Mutating a minibinder against a fungal cytidine deaminase

The binder covers a stretch of beta strands on this fungal cytidine deaminase. Small target residues (G24, A26, A73, A75) form a floor, bordered by L28, Y34, F105 and W111, with the charged R22, R70 and E108 farther out. The 77-residue binder lays helix 3 across the floor and helix 1 beside W111 and the K107–G109 loop.

Target: MEDSDEEEEKRGRGTGPYSKFRVGCAVLTRDGRYVQGANIENAAYPVGLCAERVALSTAAVEGARPGDIRAVAIAADASTPTSPCGMCRQFINEFATATTPIIMFDKEGKWVVMTVEQLLPMGFGPDQLRRSDDAAAAMRD

Starting binder: DKKKFIDKQIKNVNNFASKVIKKLKSEKYRKKVISVAEEASKRLREMEDSDDDDAIIQALALTRLKIADQLLDELEQ

The predicted pose of the binder on its target:
Amino acid sequence: MEDSDEEEEKRGRGTGPYSKFRVGCAVLTRDGRYVQGANIENAAYPVGLCAERVALSTAAVEGARPGDIRAVAIAADASTPTSPCGMCRQFINEFATATTPIIMFDKEGKWVVMTVEQLLPMGFGPDQLRRSDDAAAAMRD
Amino acid sequence: DKKKFIDKQIKNVNNFASKVIKKLKSEKYRKKVISVAEEASKRLREMEDSDDDDAIIQALALTRLKIADQLLDELEQ
Repeated sequence: MEDSDEEEEKRGRGTGPYSKFRVGCAVLTRDGRYVQGANIENAAYPVGLCAERVALSTAAVEGARPGDIRAVAIAADASTPTSPCGMCRQFINEFATATTPIIMFDKEGKWVVMTVEQLLPMGFGPDQLRRSDDAAAAMRD
Repeated sequence: DKKKFIDKQIKNVNNFASKVIKKLKSEKYRKKVISVAEEASKRLREMEDSDDDDAIIQALALTRLKIADQLLDELEQ
């Protein structure tokens, strides 16, 4: 029956057609905008984009700059709350602040909240780059 | 299947909303959380016939962020 096959294919549709694993992300900017993302899979799996990076990249193109992210929520079709991978933690760190809450939900409705600093302690970002420049400038004086 | 999944997600959103409402001190923000959860339930119900898996997971992330935002807004007052 054609309908059954179409229903199975529809469950895998969207930006993640290879795995049936879906992740959604929303970011809140300081000016009150909500920007959404979902994971984008690639046939070469390592090339895929996490939902967090899709949402943050979209926000950046729309004008968000370092420090402009007030909060992030991640929803995943997984049995435990899915934390950002290392690249996503670094990407979030660029645009958020150390205390920005990251809220992670699983498919059962359980959640965990962590700050950017808790997810990426001693992370490298704009502040660290500025501190390096400031130290060099101070030594010249 | 999809209807059952959406029913579960509406329940999960309402559960999260309830937890946030208990943390809020202002009735203004409690009413906002209730409104967001009700709007989310309507949107999720409309997705029962959708073939867009991205829409559902994005709506869940967005709705939960909107609910949590009320705590952030209250803390900044």

None of these binders has been made or assayed, so every structure and binding effect is a computed prediction. Each step mutates the binder and is compared with the parent, the best design up to that point.

1. K8->N + A68->K. K8 forms a salt bridge with target E108, while A68 only grazes target I103. The pair is predicted to impair binding severely and is dropped. N8 has no stable contact, and K68 lies against I103. Either the lost ion pair or a charge beside a hydrophobic side chain could be responsible.

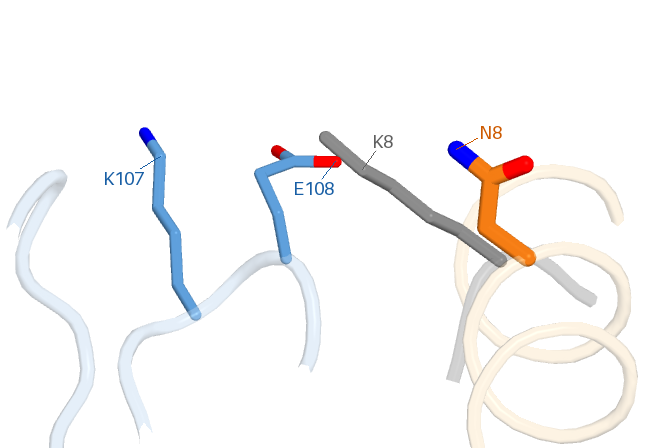
K8->N near target K107 and E108, with the old side chain in gray, the new one in orange and target residues in blue. Dashes in these pictures mark polar contacts in a single prediction; the description keeps to bonds found in a majority of the models.

2. Q9->R. The glutamine hydrogen-bonds to the backbone of target K107. The predicted effect is neutral, so Q9 stays. Arginine keeps that bond and adds a salt bridge to target D77, but binder N12 loses its own bond to K107, which may cancel the gain.

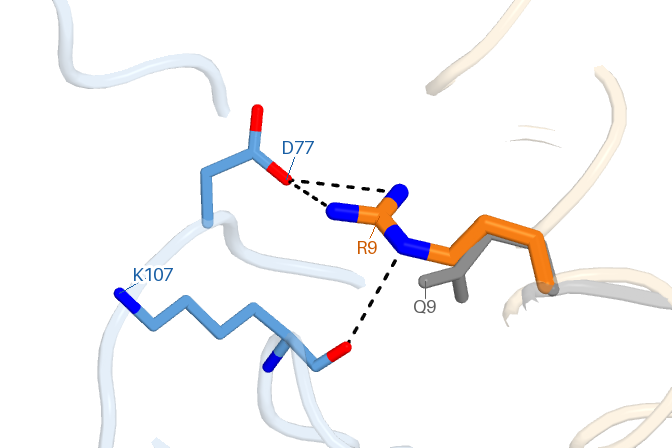
Q9->R with target D77 and K107.

3. K19->R + D53->N. K19 rests on target W111, and D53 on target R22. Predicted binding hardly moves, and the parent is kept. R19 still covers the tryptophan, whereas N53 has no steady partner, suggesting that the contact at 53 is dispensable.

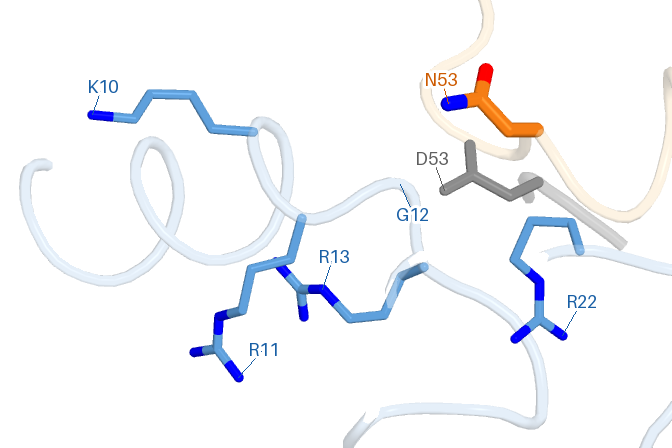
D53->N beside target K10 through R13 and R22.

4. N12->H. N12 hydrogen-bonds to the backbone of target K107 and E108 and touches G109. The mutation is predicted to boost binding and joins the parent. Histidine gives up those bonds in this model but lies against both E108 and G109. Its flat ring probably covers the loop better than the small amide does.

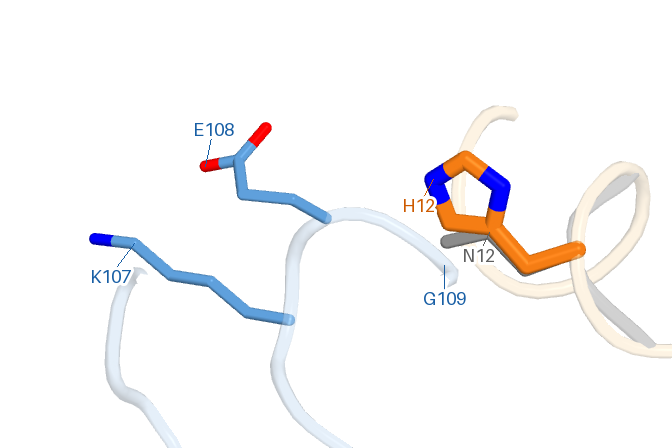
N12->H at the target loop K107, E108 and G109.

5. A61->R. The alanine sits on target C25, in the floor. This variant scores far below the parent and is rejected. No reliable bound arrangement emerges, most likely because a long, charged side chain cannot fit where the helix runs so close to the strand.

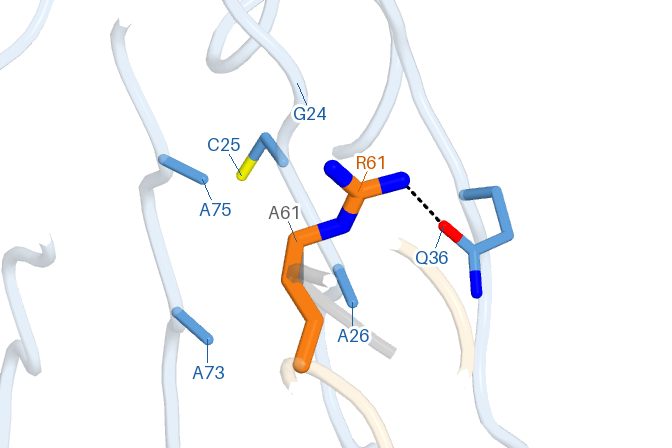
A61->R amid target G24, C25, A26, Q36, A73 and A75.

6. L62->R + E76->Q. L62 contacts target A26, Y34 and Q36, and E76 pairs with target R70. The predicted effect is strongly negative, so neither is kept. R62 still reaches Y34 and Q36 but leaves A26, and Q76 merely brushes R70. Hydrophobic packing and a salt bridge go together here, so the cost cannot be divided between them.

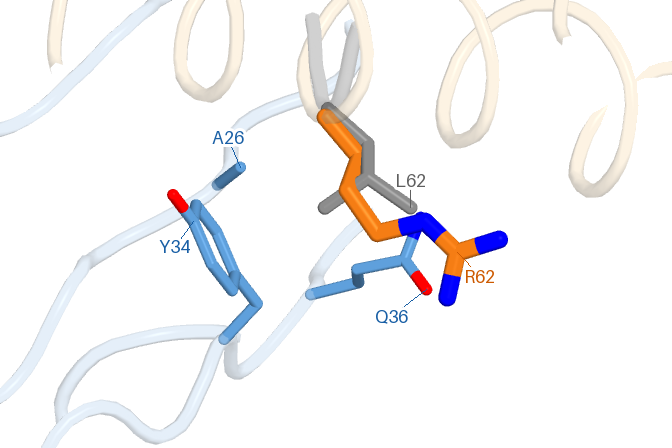
L62->R with target A26, Y34 and Q36.

7. K8->L + L60->N. K8 has its salt bridge to target E108, and L60 is in marginal contact with target A75. Together they are predicted to diminish binding sharply and are discarded. L8 finds no lasting partner, N60 remains marginal, and binder D54 loses its salt bridge to target R22. As in step 1, removal of K8 accompanies a large drop, which hints that its charge matters, though a second mutation clouds both cases.

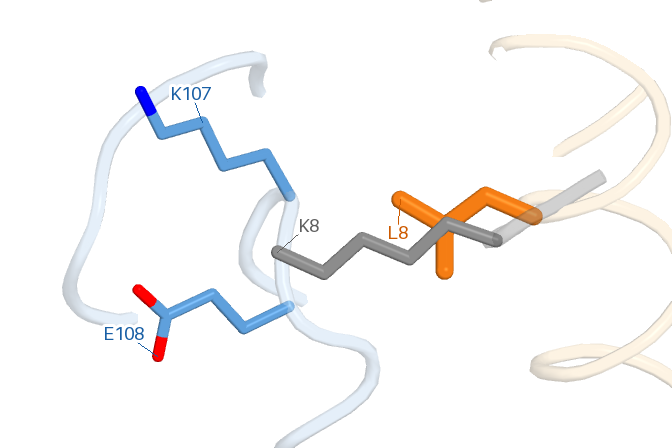
K8->L near target K107 and E108.

8. R64->Y. The arginine lies against target F105. Tyrosine is predicted to improve binding and is carried forward. It contacts the same phenylalanine, and binder H12 picks up a hydrogen bond to the backbone of target E108. An aromatic ring plausibly suits this nonpolar spot better than a charged group does.

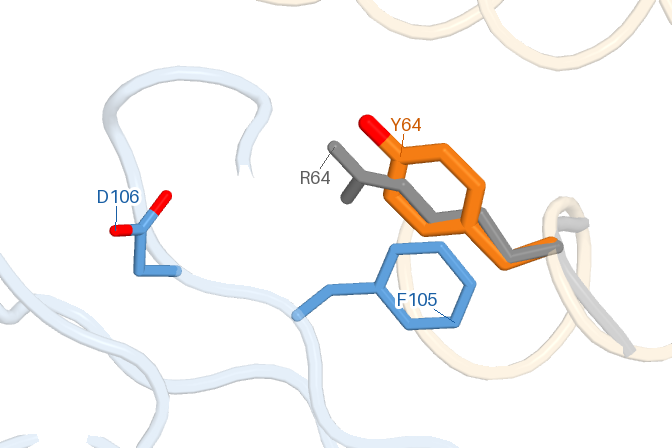
R64->Y beside target F105 and D106.

9. L60->V + L65->A. L60 skims target A75, while L65 nestles among target A26, V27, L28, Y34, A71 and A73. The combination is predicted to be deleterious, and the parent stands. V60 is as peripheral as before, but A65 barely reaches A26, Y34 and A73. The emptied pocket is the likelier cause, although the pair does not isolate it.

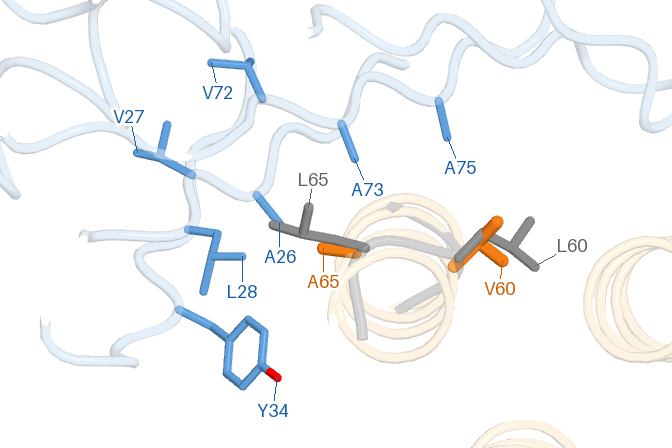
L60->V + L65->A with target A26, V27, L28, Y34, V72, A73 and A75.

10. Y64->F. Y64 leans on target F105. The variant scores level with the parent, which keeps its tyrosine. Phenylalanine makes the same contact, so the benefit in step 8 seems to come from the ring, with little help from the hydroxyl.

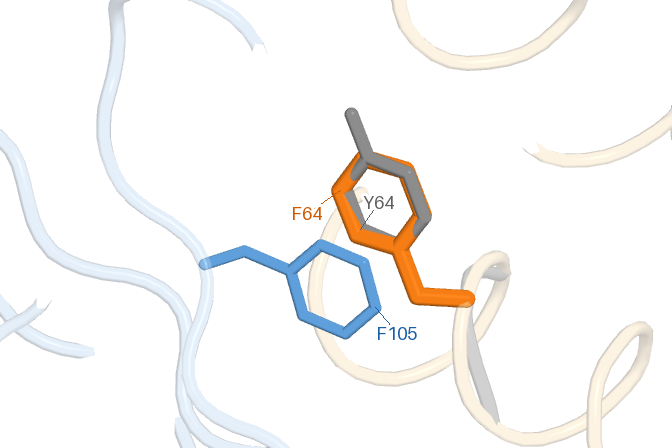
Y64->F against target F105.

11. F16->L. F16 spans target F105 and W111. Leucine is predicted to impair binding badly and is not adopted. It still touches both rings, so the contacts alone do not explain the drop. A broad aromatic face may fit between them in a way that a branched aliphatic chain cannot.

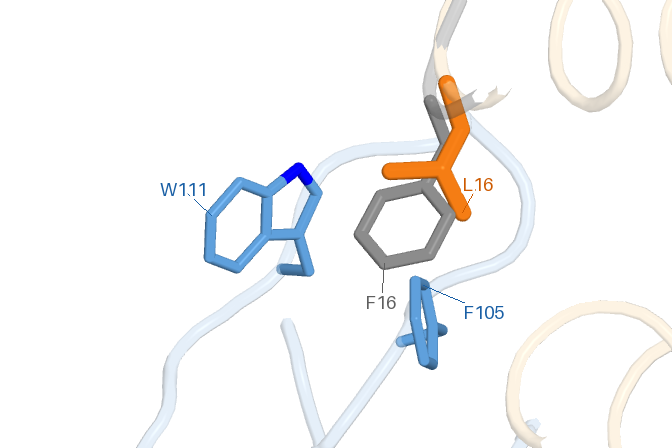
F16->L with target F105 and W111.

12. A68->I. A68 has only a glancing contact with target I103. The mutation is predicted to be neutral, and alanine remains. Isoleucine packs against both I103 and F105 of the target, so there is apparently room for a larger nonpolar group but little reward for adding one.

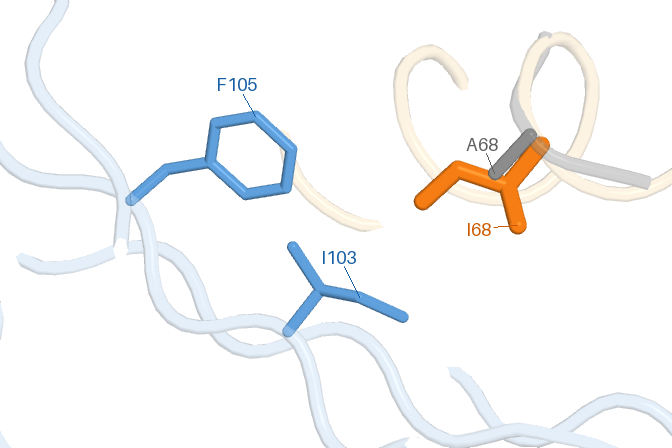
A68->I with target I103 and F105.

13. L65->K. L65 fills the pocket around target A26, L28 and A73. The predicted effect is large and negative, so leucine stays. The complex cannot be modelled with confidence. Lysine has a long aliphatic stem, but burying its charged tip among nonpolar residues is probably too costly.

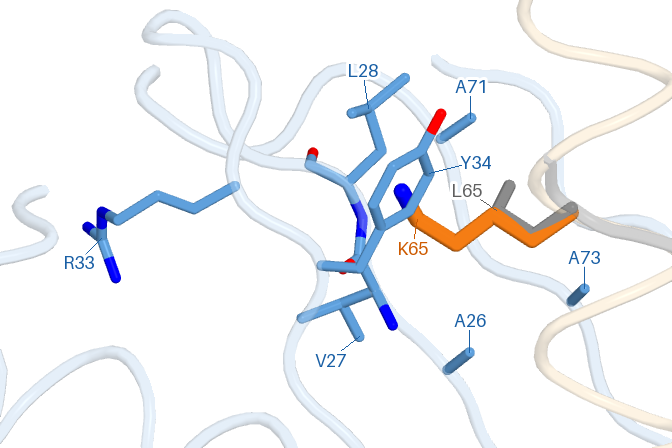
L65->K laid onto the parent's pose, near target A26, V27, L28, Y34, A71 and A73.

14. F16->A + L65->M. F16 contacts target F105 and W111, and L65 occupies the same hydrophobic pocket. This pair scores well below the parent, by a wide margin, and is dropped. M65 retains most of leucine's contacts, whereas A16 only grazes target G109 and W111, and helix 1 loses polar links to target K107 and E108. Given step 11, the missing ring could account for the drop, leaving methionine's own effect unknown.

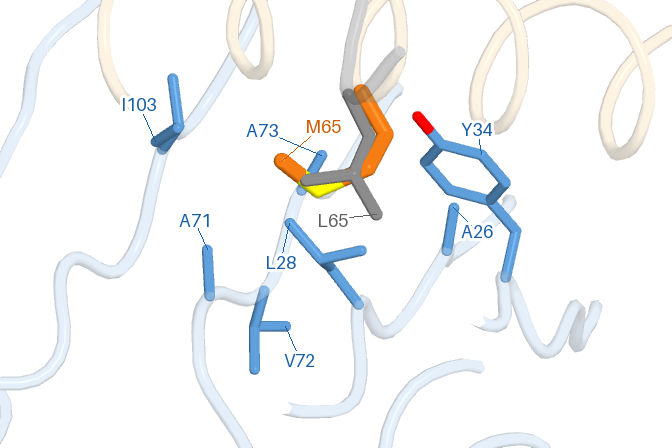
L65->M among target A26, L28, Y34, A71, V72, A73 and I103.

15. L65->D. The leucine again starts between target Y34 and the small residues of the floor. Aspartate is predicted to diminish binding greatly and is rejected. As with lysine, no trustworthy pose is found. The pocket appears to exclude charge of either sign, and aspartate is also too short to fill it.

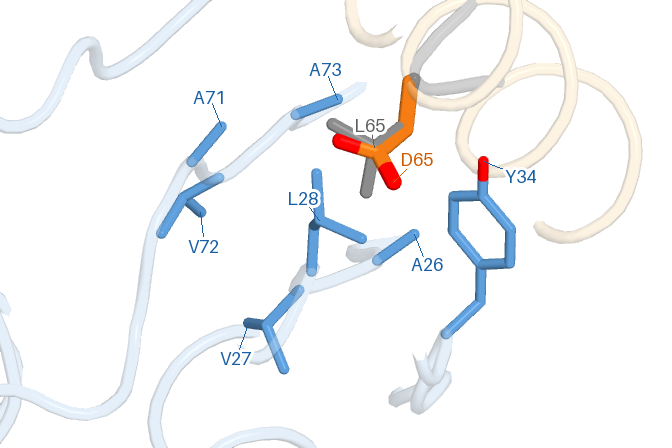
L65->D laid onto the parent's pose, near target A26, V27, L28, Y34, A71, V72 and A73.

16. Q58->F. Q58 touches target A38 and hydrogen-bonds through its backbone to target Q36. The variant scores below the parent, so glutamine is retained. F58 keeps the bond and spreads over Q36, G37 and A38, while binder D53 loses touch with target R22. The added packing brings no predicted gain, perhaps because a rigid ring fits this partly polar edge poorly.

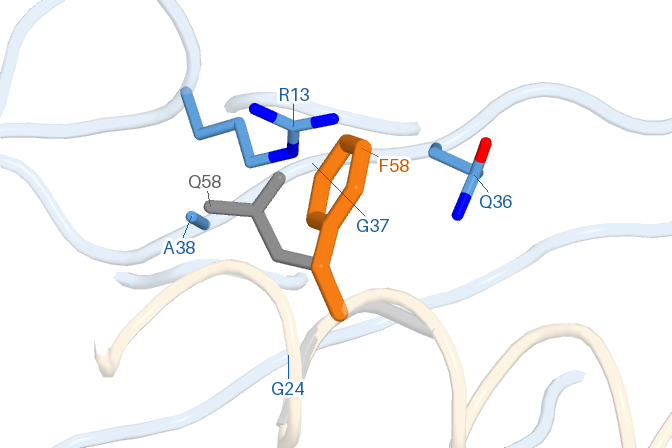
Q58->F with target R13, G24, Q36, G37 and A38.

17. K19->I + D69->E. K19 lies on target W111. D69 contacts target L28 and Y34, hydrogen-bonds to Y34 and forms a salt bridge with target R70. The pair is predicted to be beneficial, and both mutations enter the parent. I19 stays on W111, and E69 keeps the L28 and Y34 interactions but loses the salt bridge. Isoleucine may be a better nonpolar cover for the tryptophan, or glutamate may reach Y34 more comfortably, and neither can be credited separately.

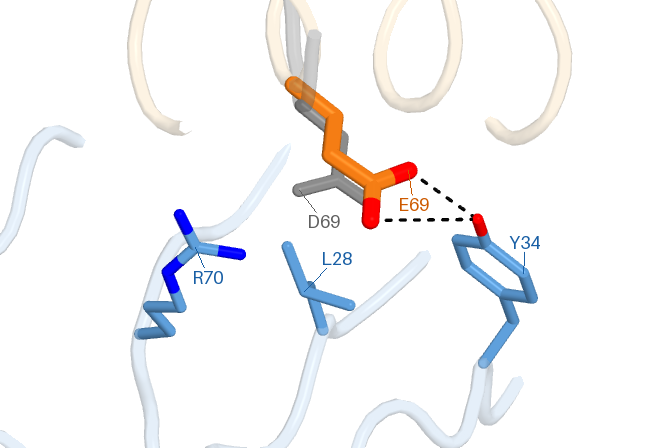
D69->E with target L28, Y34 and R70.

18. H12->G. H12 rests on target E108 and G109 and hydrogen-bonds to the E108 backbone. Glycine is predicted to impair binding, and histidine stays. Only a faint contact with G109 survives. This agrees with step 4 in suggesting that covering the loop matters, and glycine may also loosen the helix.

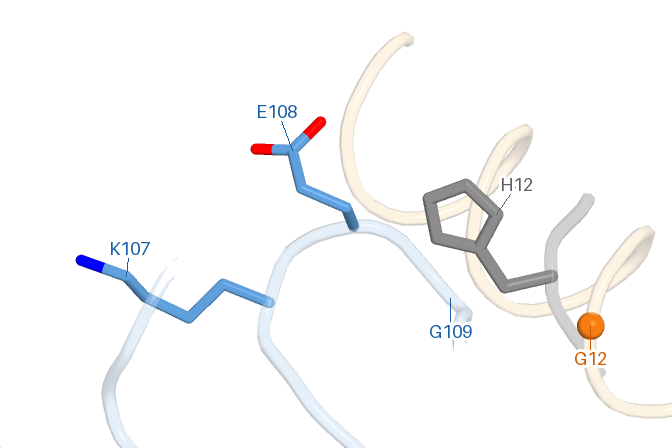
H12->G at target K107, E108 and G109.

The best design is the one from step 17. It carries N12->H + K19->I + R64->Y + D69->E, scores far above the starting binder, and has a confidently predicted interface.

Final binder: DKKKFIDKQIKHVNNFASIVIKKLKSEKYRKKVISVAEEASKRLREMEDSDDDDAIIQALALTYLKIAEQLLDELEQ

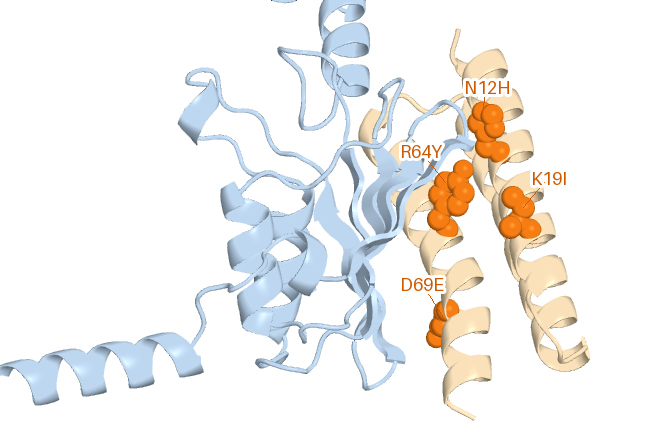
The final complex, with the target in pale blue, the binder in pale orange and the side chains that differ from the start as orange spheres.

For this target, the predictions favor a close, uncharged fit along the strands: a small residue at binder position 61 over target G24 and C25, and leucine at 65 in the pocket by target A26, L28 and A73. Avoid charge at either position. Leucine at 62 also looks worth keeping, though it is only changed in a pair.

Around target F105 and W111, the predictions favor aromatic rings, with phenylalanine at binder position 16 and tyrosine or phenylalanine at 64. Histidine is the best of the residues tried at 12, against the target's E108–G109 loop. Isoleucine at 19 and glutamate at 69 are supported as a pair.

At the rim, the models keep binder K8 opposite target E108 and binder E76 opposite target R70, again on evidence from paired mutations. Glutamine is preferred over phenylalanine at 58, and extra contacts from arginine at 9 or isoleucine at 68 bring no predicted advantage.